Nanobody edits against a MarR family transcriptional regulator

The target is a MarR family transcriptional regulator from an unclassified Thioalkalivibrio, and the chain shown may be one domain of it: MRIETPASRPTDPGTSAVAEREITASGKRHQQMLATVDLLRCHPGLTSSELSRTRTAESMGLDRYMIARRLPDAETAGLVERGPSRRDVMTHRTGVTWWPKEVE

The binder is a nanobody of 116 residues, numbered here, like the target, sequentially along the chain shown: QVQLVESGGGLVQPRGSLRLSCAASGFIISRAFVSWYRQAPGKEREMVSTIHKSSGGANYSDSVKGRFTISRDNAKNTVYLHMNSLKPEDTAVYYCNAYRGLLNPWGQGTQVTVSS

In silico complex, binder last:
Amino acid sequence: MRIETPASRPTDPGTSAVAEREITASGKRHQQMLATVDLLRCHPGLTSSELSRTRTAESMGLDRYMIARRLPDAETAGLVERGPSRRDVMTHRTGVTWWPKEVE
Amino acid sequence: QVQLVESGGGLVQPRGSLRLSCAASGFIISRAFVSWYRQAPGKEREMVSTIHKSSGGANYSDSVKGRFTISRDNAKNTVYLHMNSLKPEDTAVYYCNAYRGLLNPWGQGTQVTVSS
């Protein structure tokens, strides 16, 4: 059984610009989420602020705003989870630590 | 009842090694995040290392990264801190803490002293 949806051709003239922009934006958020998960796999057990200060985050083009928004998305997708909170030594704010979820 | 007991502290020479143990009773240690903290005289308690509940993934403070290793033995219901290349600034009381939702016990601590 195939779960594949034979969606309309990308060049269909009836596709609205709004629908196309929503598909593109959703794809960008998904890629950011996957990049954020990869970042977290390199640096487990950090808060979003701590992650944003890593050279890895800089090299991936991920800022604090992107990371903070994508980690809950990754949690919903079952890829990461929250851990104990910790005080950030740079900002003195308390934040949850994030951890990759191991599936294997 | 829930309890954590640290052991393995002591006096050690610089560049020496030491293994701390955190034995849990009353709960399954692999279902909790377990952290080592330390507190030197006149300083705030600081996180040293945390091990993830089921996967065993670990995080380390920058001051100990590459020298300390956290590990878990599920059969003994115990978490360890393997400390290598010890320095006088590692001298502190070391505490373990488990976190599992509302369950958040602490041990009473074990003293580590690195002689100069």
């Amino acid at each position: 059984m195939r779960i594949e949806t034979p969606a309309s051709r990308p060049t269909d003239p009836g596709t609205s610009a709004v629908a196309e922009r929503e598909i593109t934006a959703s794809g960008k958020r998904h890629q950011q989420m996957l990049a954020t998960v990869d970042l977290l796999r390199c640096h487990p057990g950090l808060t979003s602020s701590e992650l944003s200060r890593t050279r890895t985050a800089e090299s991936m083009g991920l800022d604090r705003y992107m990371i903070a928004r994508r980690l809950p998305d990754a949690e919903t997708a079952g890829l990461v989870e929250r851990g104990p909170s910790r005080r950030d030594v740079m900002t003195h704010r308390t934040g949850v630590t994030w951890w990759p979820k191991e599936v294997e | 009842q829930v309890q954590l007991v640290e052991s393995g502290g002591g006096l050690v020479q610089p560049r020496g090694s030491l293994r701390l143990s955190c034995a849990a009773s009353g709960f399954i240690i692999s279902r909790a995040f377990v952290s080592w903290y330390r507190q030197a005289p006149g300083k705030e308690r600081e996180m040293v290392s945390t091990i993830h509940k089921s996967s065993g993934g670990a995080n380390y403070s920058d001051s100990v990264k590459g020298r300390f290793t956290i590990s878990r033995d599920n059969a003994k219901n115990t978490v360890y801190l393997h400390m290598n290349s010890l320095k006088p600034e590692d001298t502190a009381v070391y505490y373990c803490n488990a976190y599992r939702g509302l369950l958040n016990p602490w041990g009473q601590g074990t003293q580590v002293t690195v002689s100069s």

The site on the target combined strand residues Glu81 to Arg87, Trp99 and Pro100 with loop residues Pro44 to Leu46 and Lys101 to Val103. It offered an aromatic ring, several prolines, exposed backbone, and charges of both signs. In the starting design, binder Phe33 in CDR1 packed on target Gly83, Pro84 and Trp99. From CDR2, Thr50 and His52 packed on Trp99, His52 also hydrogen-bonded to Glu81, Lys53 formed a salt bridge with Glu81, Ser55 packed on Glu102, and Asn59 reached Pro44, Gly45 and Trp99. Tyr99 in CDR3 packed on Pro84, and framework Met47 on Arg86. The structures and the outcomes are all model predictions, and experiments might show something different.

Each trial started from the working design, meaning the best design so far, and its edits were kept only if predicted binding improved.

Trial 1 was Ile29→Val, in CDR1. Ile29 had no steady contact with the target. Predicted binding by the Ile29→Val variant resembled that of the working design, which kept Ile29. Val29 made no steady contact either. The edit trimmed a greasy side chain slightly at a position away from the interface, which probably explains the small effect.

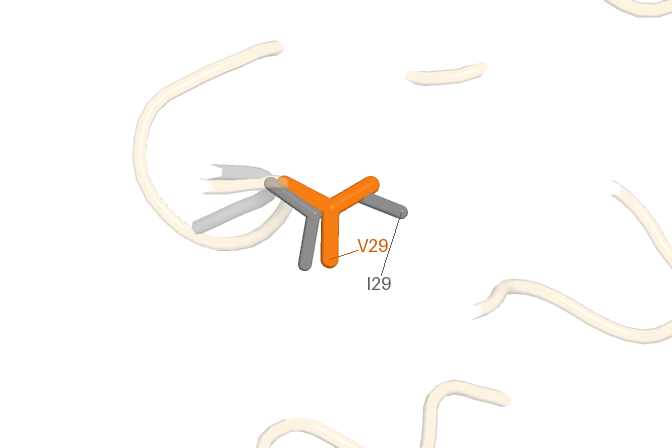
Close-up of Ile29→Val, with the old side chain in gray and the new one in orange; no target residue, which would be blue, is close enough to be drawn. Here and below, any dashes link polar atoms that lie close in one sampled model; the text counts only contacts that most of the models share.

Trial 2 was Thr50→Pro, in CDR2. Thr50 packed on target Trp99. Once the Thr50→Pro edit was adopted, the binder was predicted to bind the target much more loosely, so Thr50 stayed. The model gave no dependable placement for the variant, so its contacts cannot be read. Proline restricts the backbone, and a likely reason is that it disturbed the shape of CDR2.

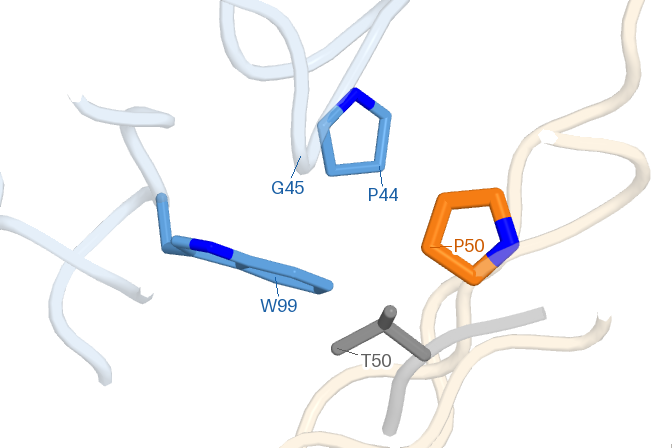
Close-up of Thr50→Pro, with target Pro44, Gly45 and Trp99.

Trial 3 was His52→Phe, in CDR2. His52 hydrogen-bonded to target Glu81 and packed on Trp99. As a variant of the working design, His52→Phe was predicted to be a far weaker binder of the target, and His52 was retained. No trustworthy pose came with it. Phenylalanine keeps an aromatic ring but cannot form a side-chain hydrogen bond, so losing the polar link to Glu81 probably hurt.

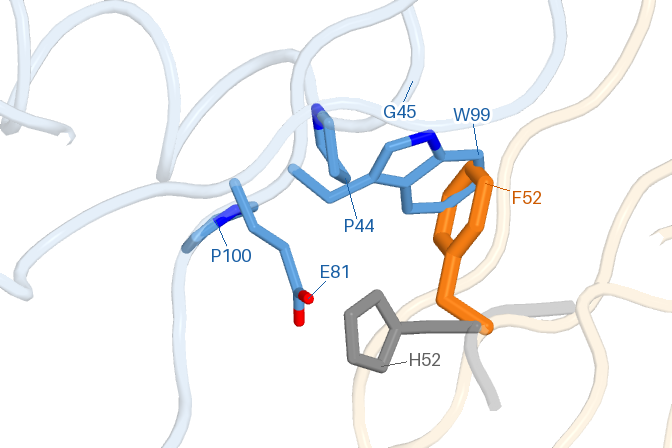
Close-up of His52→Phe, the variant laid onto the earlier design's pose, with target Pro44, Gly45, Glu81, Trp99 and Pro100.

Trial 4 was Gly101→Lys, in CDR3. Gly101 had no steady contact with the target. Predicted binding by the Gly101→Lys variant was about level with that of the working design, which went on with Gly101. Lys101 found no steady partner on the target, so its added length and positive charge probably had little to act on.

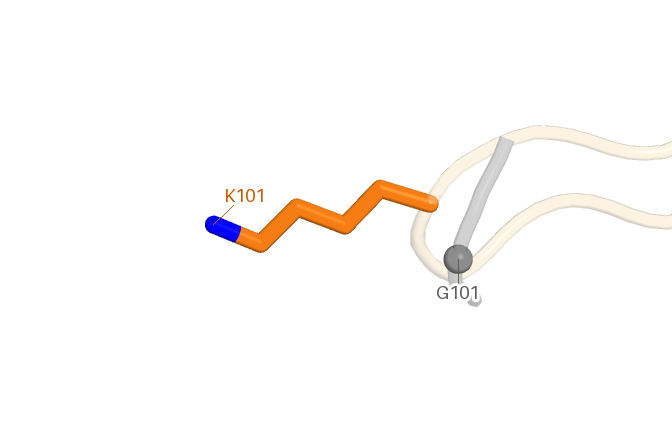
Close-up of Gly101→Lys; no target residue is close enough to be drawn.

Trial 5 was Asn59→Asp, at the end of CDR2. The Asn59 side chain hydrogen-bonded to the backbone of target Pro44 and packed on Gly45 and Trp99. With the Asn59→Asp edit in place, the binder was expected to hold the target far more loosely, and Asn59 stayed. The variant's pose was too uncertain to interpret. The two side chains are similar in size, so the cause was probably the exchange of a neutral amide for a negative charge.

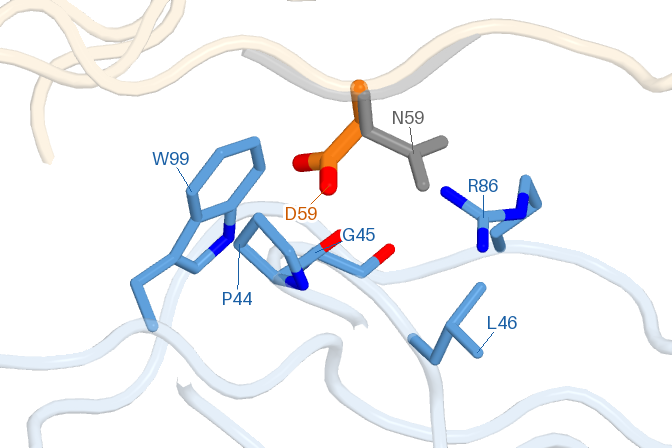
Close-up of Asn59→Asp, the variant laid onto the earlier design's pose, with target Pro44, Gly45, Leu46, Arg86 and Trp99.

Trial 6 was Phe33→Met, in CDR1. Phe33 packed on target Gly83, Pro84 and Trp99. As a variant of the working design, Phe33→Met was computed to be a much weaker binder of the target, so Phe33 remained. The model could not place the variant reliably. Methionine is greasy but flexible and has no ring, which suggests that hydrophobic character alone was not enough here.

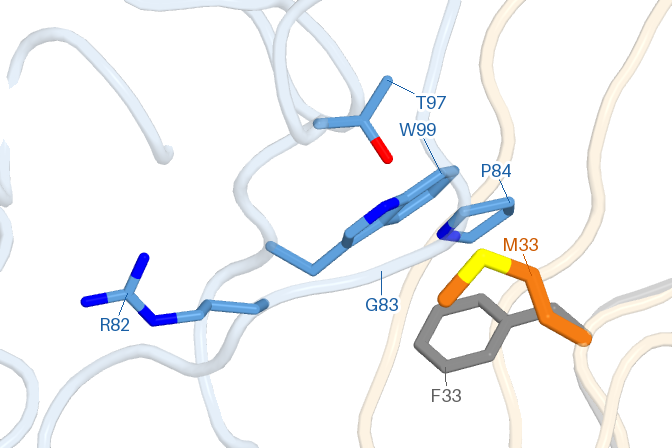
Close-up of Phe33→Met, the variant laid onto the earlier design's pose, with target Arg82, Gly83, Pro84, Thr97 and Trp99.

Trial 7 paired Ser30→Asp with Phe33→Tyr, both in CDR1. Ser30 had no steady contact, while Phe33 packed on target Gly83, Pro84 and Trp99. Predicted binding by the Ser30→Asp, Phe33→Tyr variant trailed that of the working design, and neither edit was kept. Its pose was again unreliable. Tyr33 keeps the ring and adds a hydroxyl, while Asp30 adds a negative charge; either change could be to blame, and the pair does not separate them.

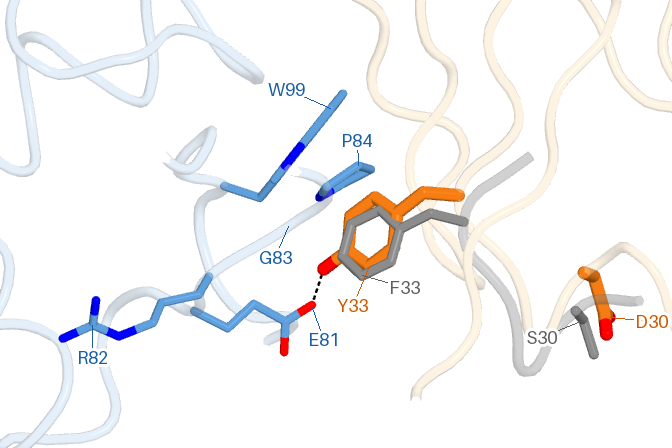
Close-up of Phe33→Tyr and Ser30→Asp, with target Glu81, Arg82, Gly83, Pro84 and Trp99.

Trial 8 paired Ser55→Thr in CDR2 with Tyr99→Trp in CDR3. Ser55 packed on target Glu102, and Tyr99 on Pro84. Once both edits were adopted, the binder was predicted to bind the target more tightly, and the working design now carried Thr55 and Trp99. Thr55 still packed on Glu102, while binder Trp99 packed on Gly83 as well as Pro84. The larger aromatic surface may have helped, but the two edits were not tested apart.

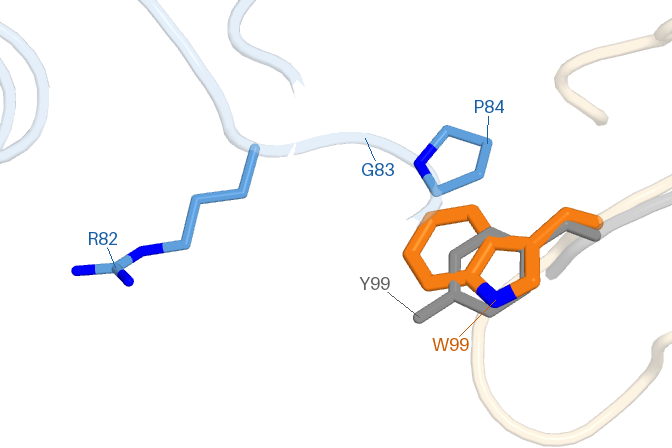
Close-up of Tyr99→Trp, with target Arg82, Gly83 and Pro84.

Trial 9 paired Thr55→Ser in CDR2 with Leu102→Gly in CDR3. Thr55 packed on target Glu102, and Leu102 had no steady contact. As a variant of the working design, Thr55→Ser, Leu102→Gly was predicted to be about as effective a binder of the target, so Thr55 and Leu102 stayed. Ser55 still packed on Glu102, and Gly102 touched nothing steadily. The unchanged contacts fit the small net effect, though two opposing effects could also have cancelled.

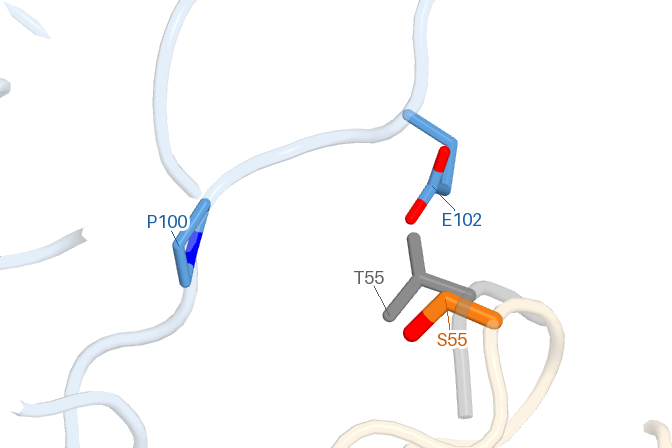
Close-up of Thr55→Ser, with target Pro100 and Glu102.

Trial 10 paired Phe33→Leu in CDR1 with Ser54→Phe in CDR2. Phe33 packed on target Gly83, Pro84 and Trp99, while Ser54 only grazed Glu102. Predicted binding by the Phe33→Leu, Ser54→Phe variant fell far short of that of the working design, which kept both old residues. No contacts could be read with confidence. Losing the ring at 33 and placing a bulky greasy one near a charged residue are both plausible causes, and the trial cannot divide the blame.

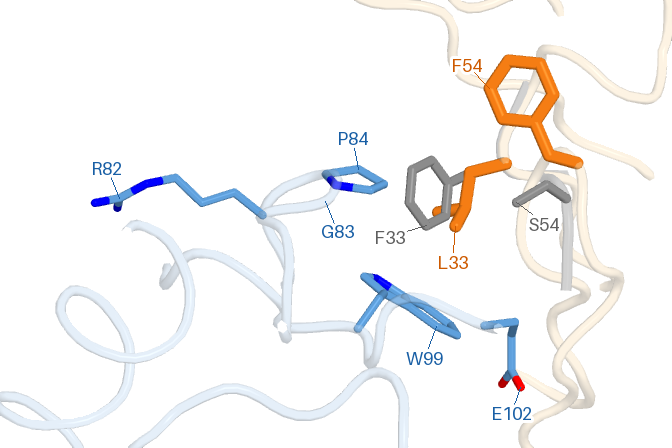
Close-up of Phe33→Leu and Ser54→Phe, with target Arg82, Gly83, Pro84, Trp99 and Glu102.

Trial 11 was Phe33→Val, in CDR1. Phe33 still packed on target Gly83, Pro84 and Trp99. With the Phe33→Val edit, the binder was modelled as binding the target much more loosely, and Phe33 was kept. The variant had no dependable pose. Valine is smaller and lacks a ring, so it probably could not fill the space that phenylalanine covered.

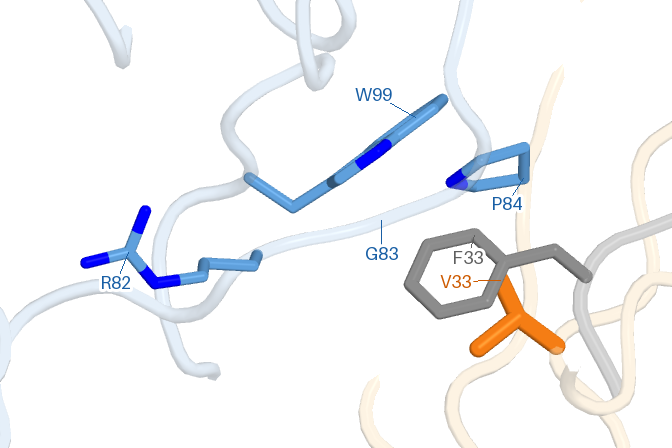
Close-up of Phe33→Val, with target Arg82, Gly83, Pro84 and Trp99.

Trial 12 paired Gly57→Thr in CDR2 with Trp99→Glu in CDR3. Gly57 made only slight contact with target Trp99, while binder Trp99 packed on Gly83 and Pro84. As a variant of the working design, Gly57→Thr, Trp99→Glu was predicted to be a stronger binder of the target, and both edits were carried forward. Thr57 packed on Pro44, and Glu99 kept contact with Pro84 only. Elsewhere, Thr50 now also packed on Pro84, and Asn59 gained a hydrogen bond to the backbone of Gly45. These gains around CDR2 may outweigh the contact lost at 99, but the share due to each edit is unknown.

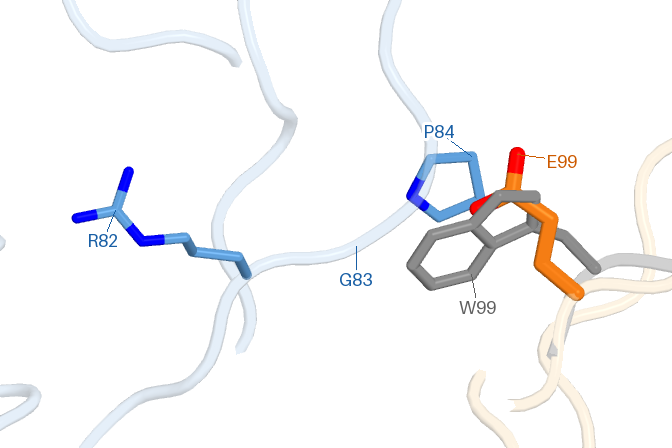
Close-up of Trp99→Glu, with target Arg82, Gly83 and Pro84.

Trial 13 was Asn59→Ile, in CDR2. The Asn59 side chain now hydrogen-bonded to the backbone of target Pro44 and Gly45 and to Arg86, and it packed on Gly45 and Trp99. Predicted binding by the Asn59→Ile variant trailed that of the working design by a wide margin, so Asn59 stayed. Ile59 still packed on Gly45 and Trp99 but made none of the hydrogen bonds, and Thr50 lost its contact with Pro84. Isoleucine's side chain cannot hydrogen-bond, which is the likely reason.

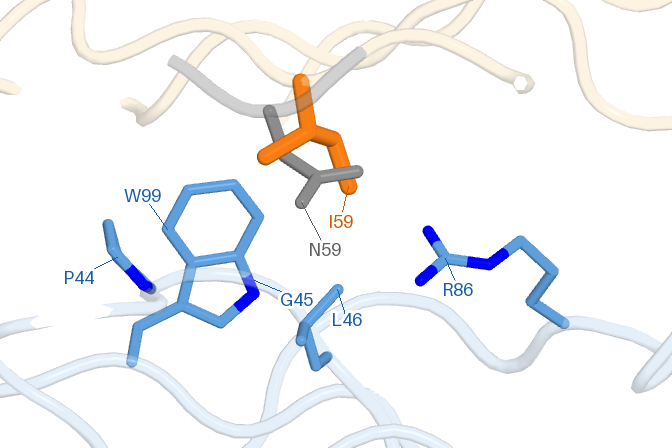
Close-up of Asn59→Ile, with target Pro44, Gly45, Leu46, Arg86 and Trp99.

Trial 14 paired Thr50→Asn with Asn59→Gln, both in CDR2. Thr50 packed on target Pro84 and Trp99, while Asn59 held its hydrogen bonds to Arg86 and the backbone of Pro44 and Gly45, along with its packing on Gly45 and Trp99. Once both edits were adopted, the binder was predicted to bind the target far more loosely, and both were dropped. The pose was not reliable enough to show why. Glutamine keeps the amide on a longer chain, and Asn50 is more polar than threonine; either may have fitted poorly.

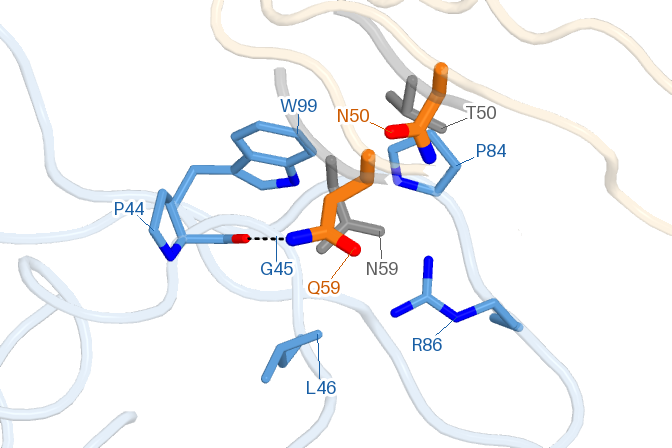
Close-up of Asn59→Gln and Thr50→Asn, with target Pro44, Gly45, Leu46, Pro84, Arg86 and Trp99.

Trial 15 was Thr55→His, in CDR2. By this stage Thr55 made only marginal contact with target Glu102. As a variant of the working design, Thr55→His was predicted to be a stronger binder of the target, and His55 was carried forward. Its side chain hydrogen-bonded to the backbone of Pro100 and packed on Glu102 and Val103. Histidine is larger than threonine and still polar, which probably let it engage more of this loop.

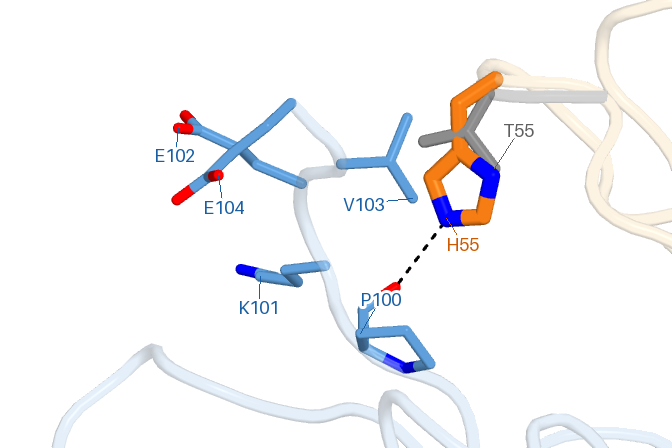
Close-up of Thr55→His, with target Pro100, Lys101, Glu102, Val103 and Glu104.

Trial 16 paired His55→Asp with Thr57→Phe, both in CDR2. His55 hydrogen-bonded to the backbone of target Pro100 and packed on Glu102 and Val103, while Thr57 packed on Pro44. Predicted binding by the His55→Asp, Thr57→Phe variant was far below that of the working design, which kept His55 and Thr57. Asp55 hardly met Glu102, whereas Phe57 packed on Pro44, Trp99 and Pro100; Thr50 lost its contact with Pro84. Like charges at Asp55 and Glu102 may have contributed, but the cost of Phe57 cannot be separated.

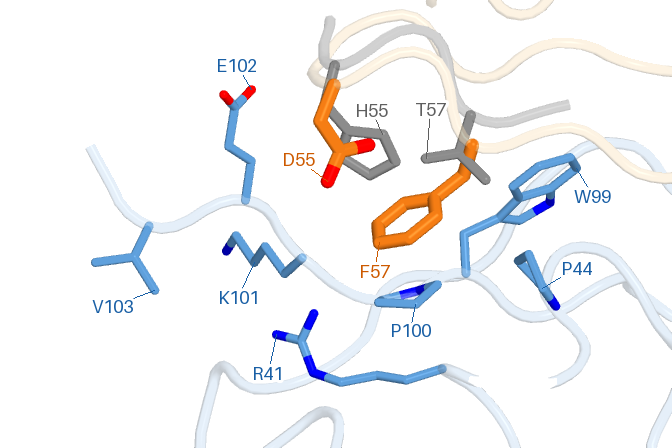
Close-up of Thr57→Phe and His55→Asp, with target Arg41, Pro44, Trp99, Pro100, Lys101, Glu102 and Val103.

Trial 17 was Asn59→Tyr, in CDR2. The Asn59 side chain hydrogen-bonded to target Arg86 and to the backbone of Pro44, and it packed on Gly45 and Trp99. With the Asn59→Tyr edit, the binder was predicted to bind the target more tightly, and Tyr59 entered the working design. Tyr59 gave up the bond to Pro44 but kept one to Arg86, and it packed on Gly45, Leu46, Arg86 and Trp99. Tyrosine probably suits this spot because it joins a broad aromatic surface to a polar hydroxyl.

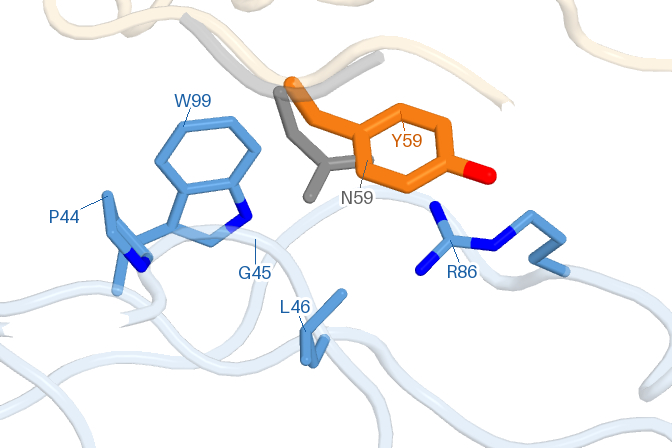
Close-up of Asn59→Tyr, with target Pro44, Gly45, Leu46, Arg86 and Trp99.

The design from trial 17 was the overall best, with predicted binding far better than the start. It differs from the start by Ser55→His, Gly57→Thr, Asn59→Tyr and Tyr99→Glu: QVQLVESGGGLVQPRGSLRLSCAASGFIISRAFVSWYRQAPGKEREMVSTIHKSHGTAYYSDSVKGRFTISRDNAKNTVYLHMNSLKPEDTAVYYCNAERGLLNPWGQGTQVTVSS

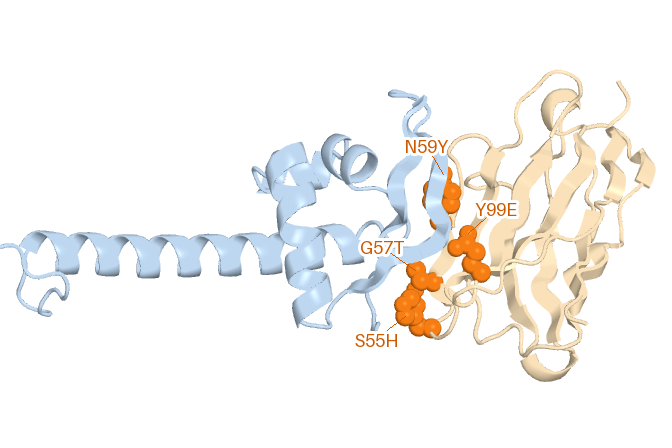
The whole final complex, with the target in pale blue, the binder in pale orange, and the side chains that differ from the start as orange spheres.

What does this target want from a binder? The predictions favor a CDR2 that combines packing on target Trp99 with polar links around it. Position 59 is the clearest case: tyrosine, with its ring and hydroxyl, did best, asparagine was serviceable, and aspartate and isoleucine each cost a great deal. Glutamine also failed there, though alongside a change at 50. Position 55 favors histidine, which can reach the loop from Pro100 to Val103. Serine and threonine seemed nearly interchangeable there, and aspartate is best avoided beside Glu102, though that warning comes from a paired trial.

Position 33 favors phenylalanine against Gly83, Pro84 and Trp99. Methionine and valine were poor replacements on their own, and leucine and tyrosine did badly in pairs. At 52, histidine should stay, since phenylalanine lost heavily. At 50, threonine is the safe choice: proline failed alone, and asparagine failed in a pair. Threonine at 57 and glutamate at 99 arrived together, so their separate worth is open, as is the harm from phenylalanine at 57.

Lys53 with Glu81, Glu44 with Arg87, and Met47 against Arg86 also appear in the final predicted interface. None of the three was edited, so keeping them is reasonable but untested. Positions 29 and 101, which lie off the interface, offered little to gain from the edits tried.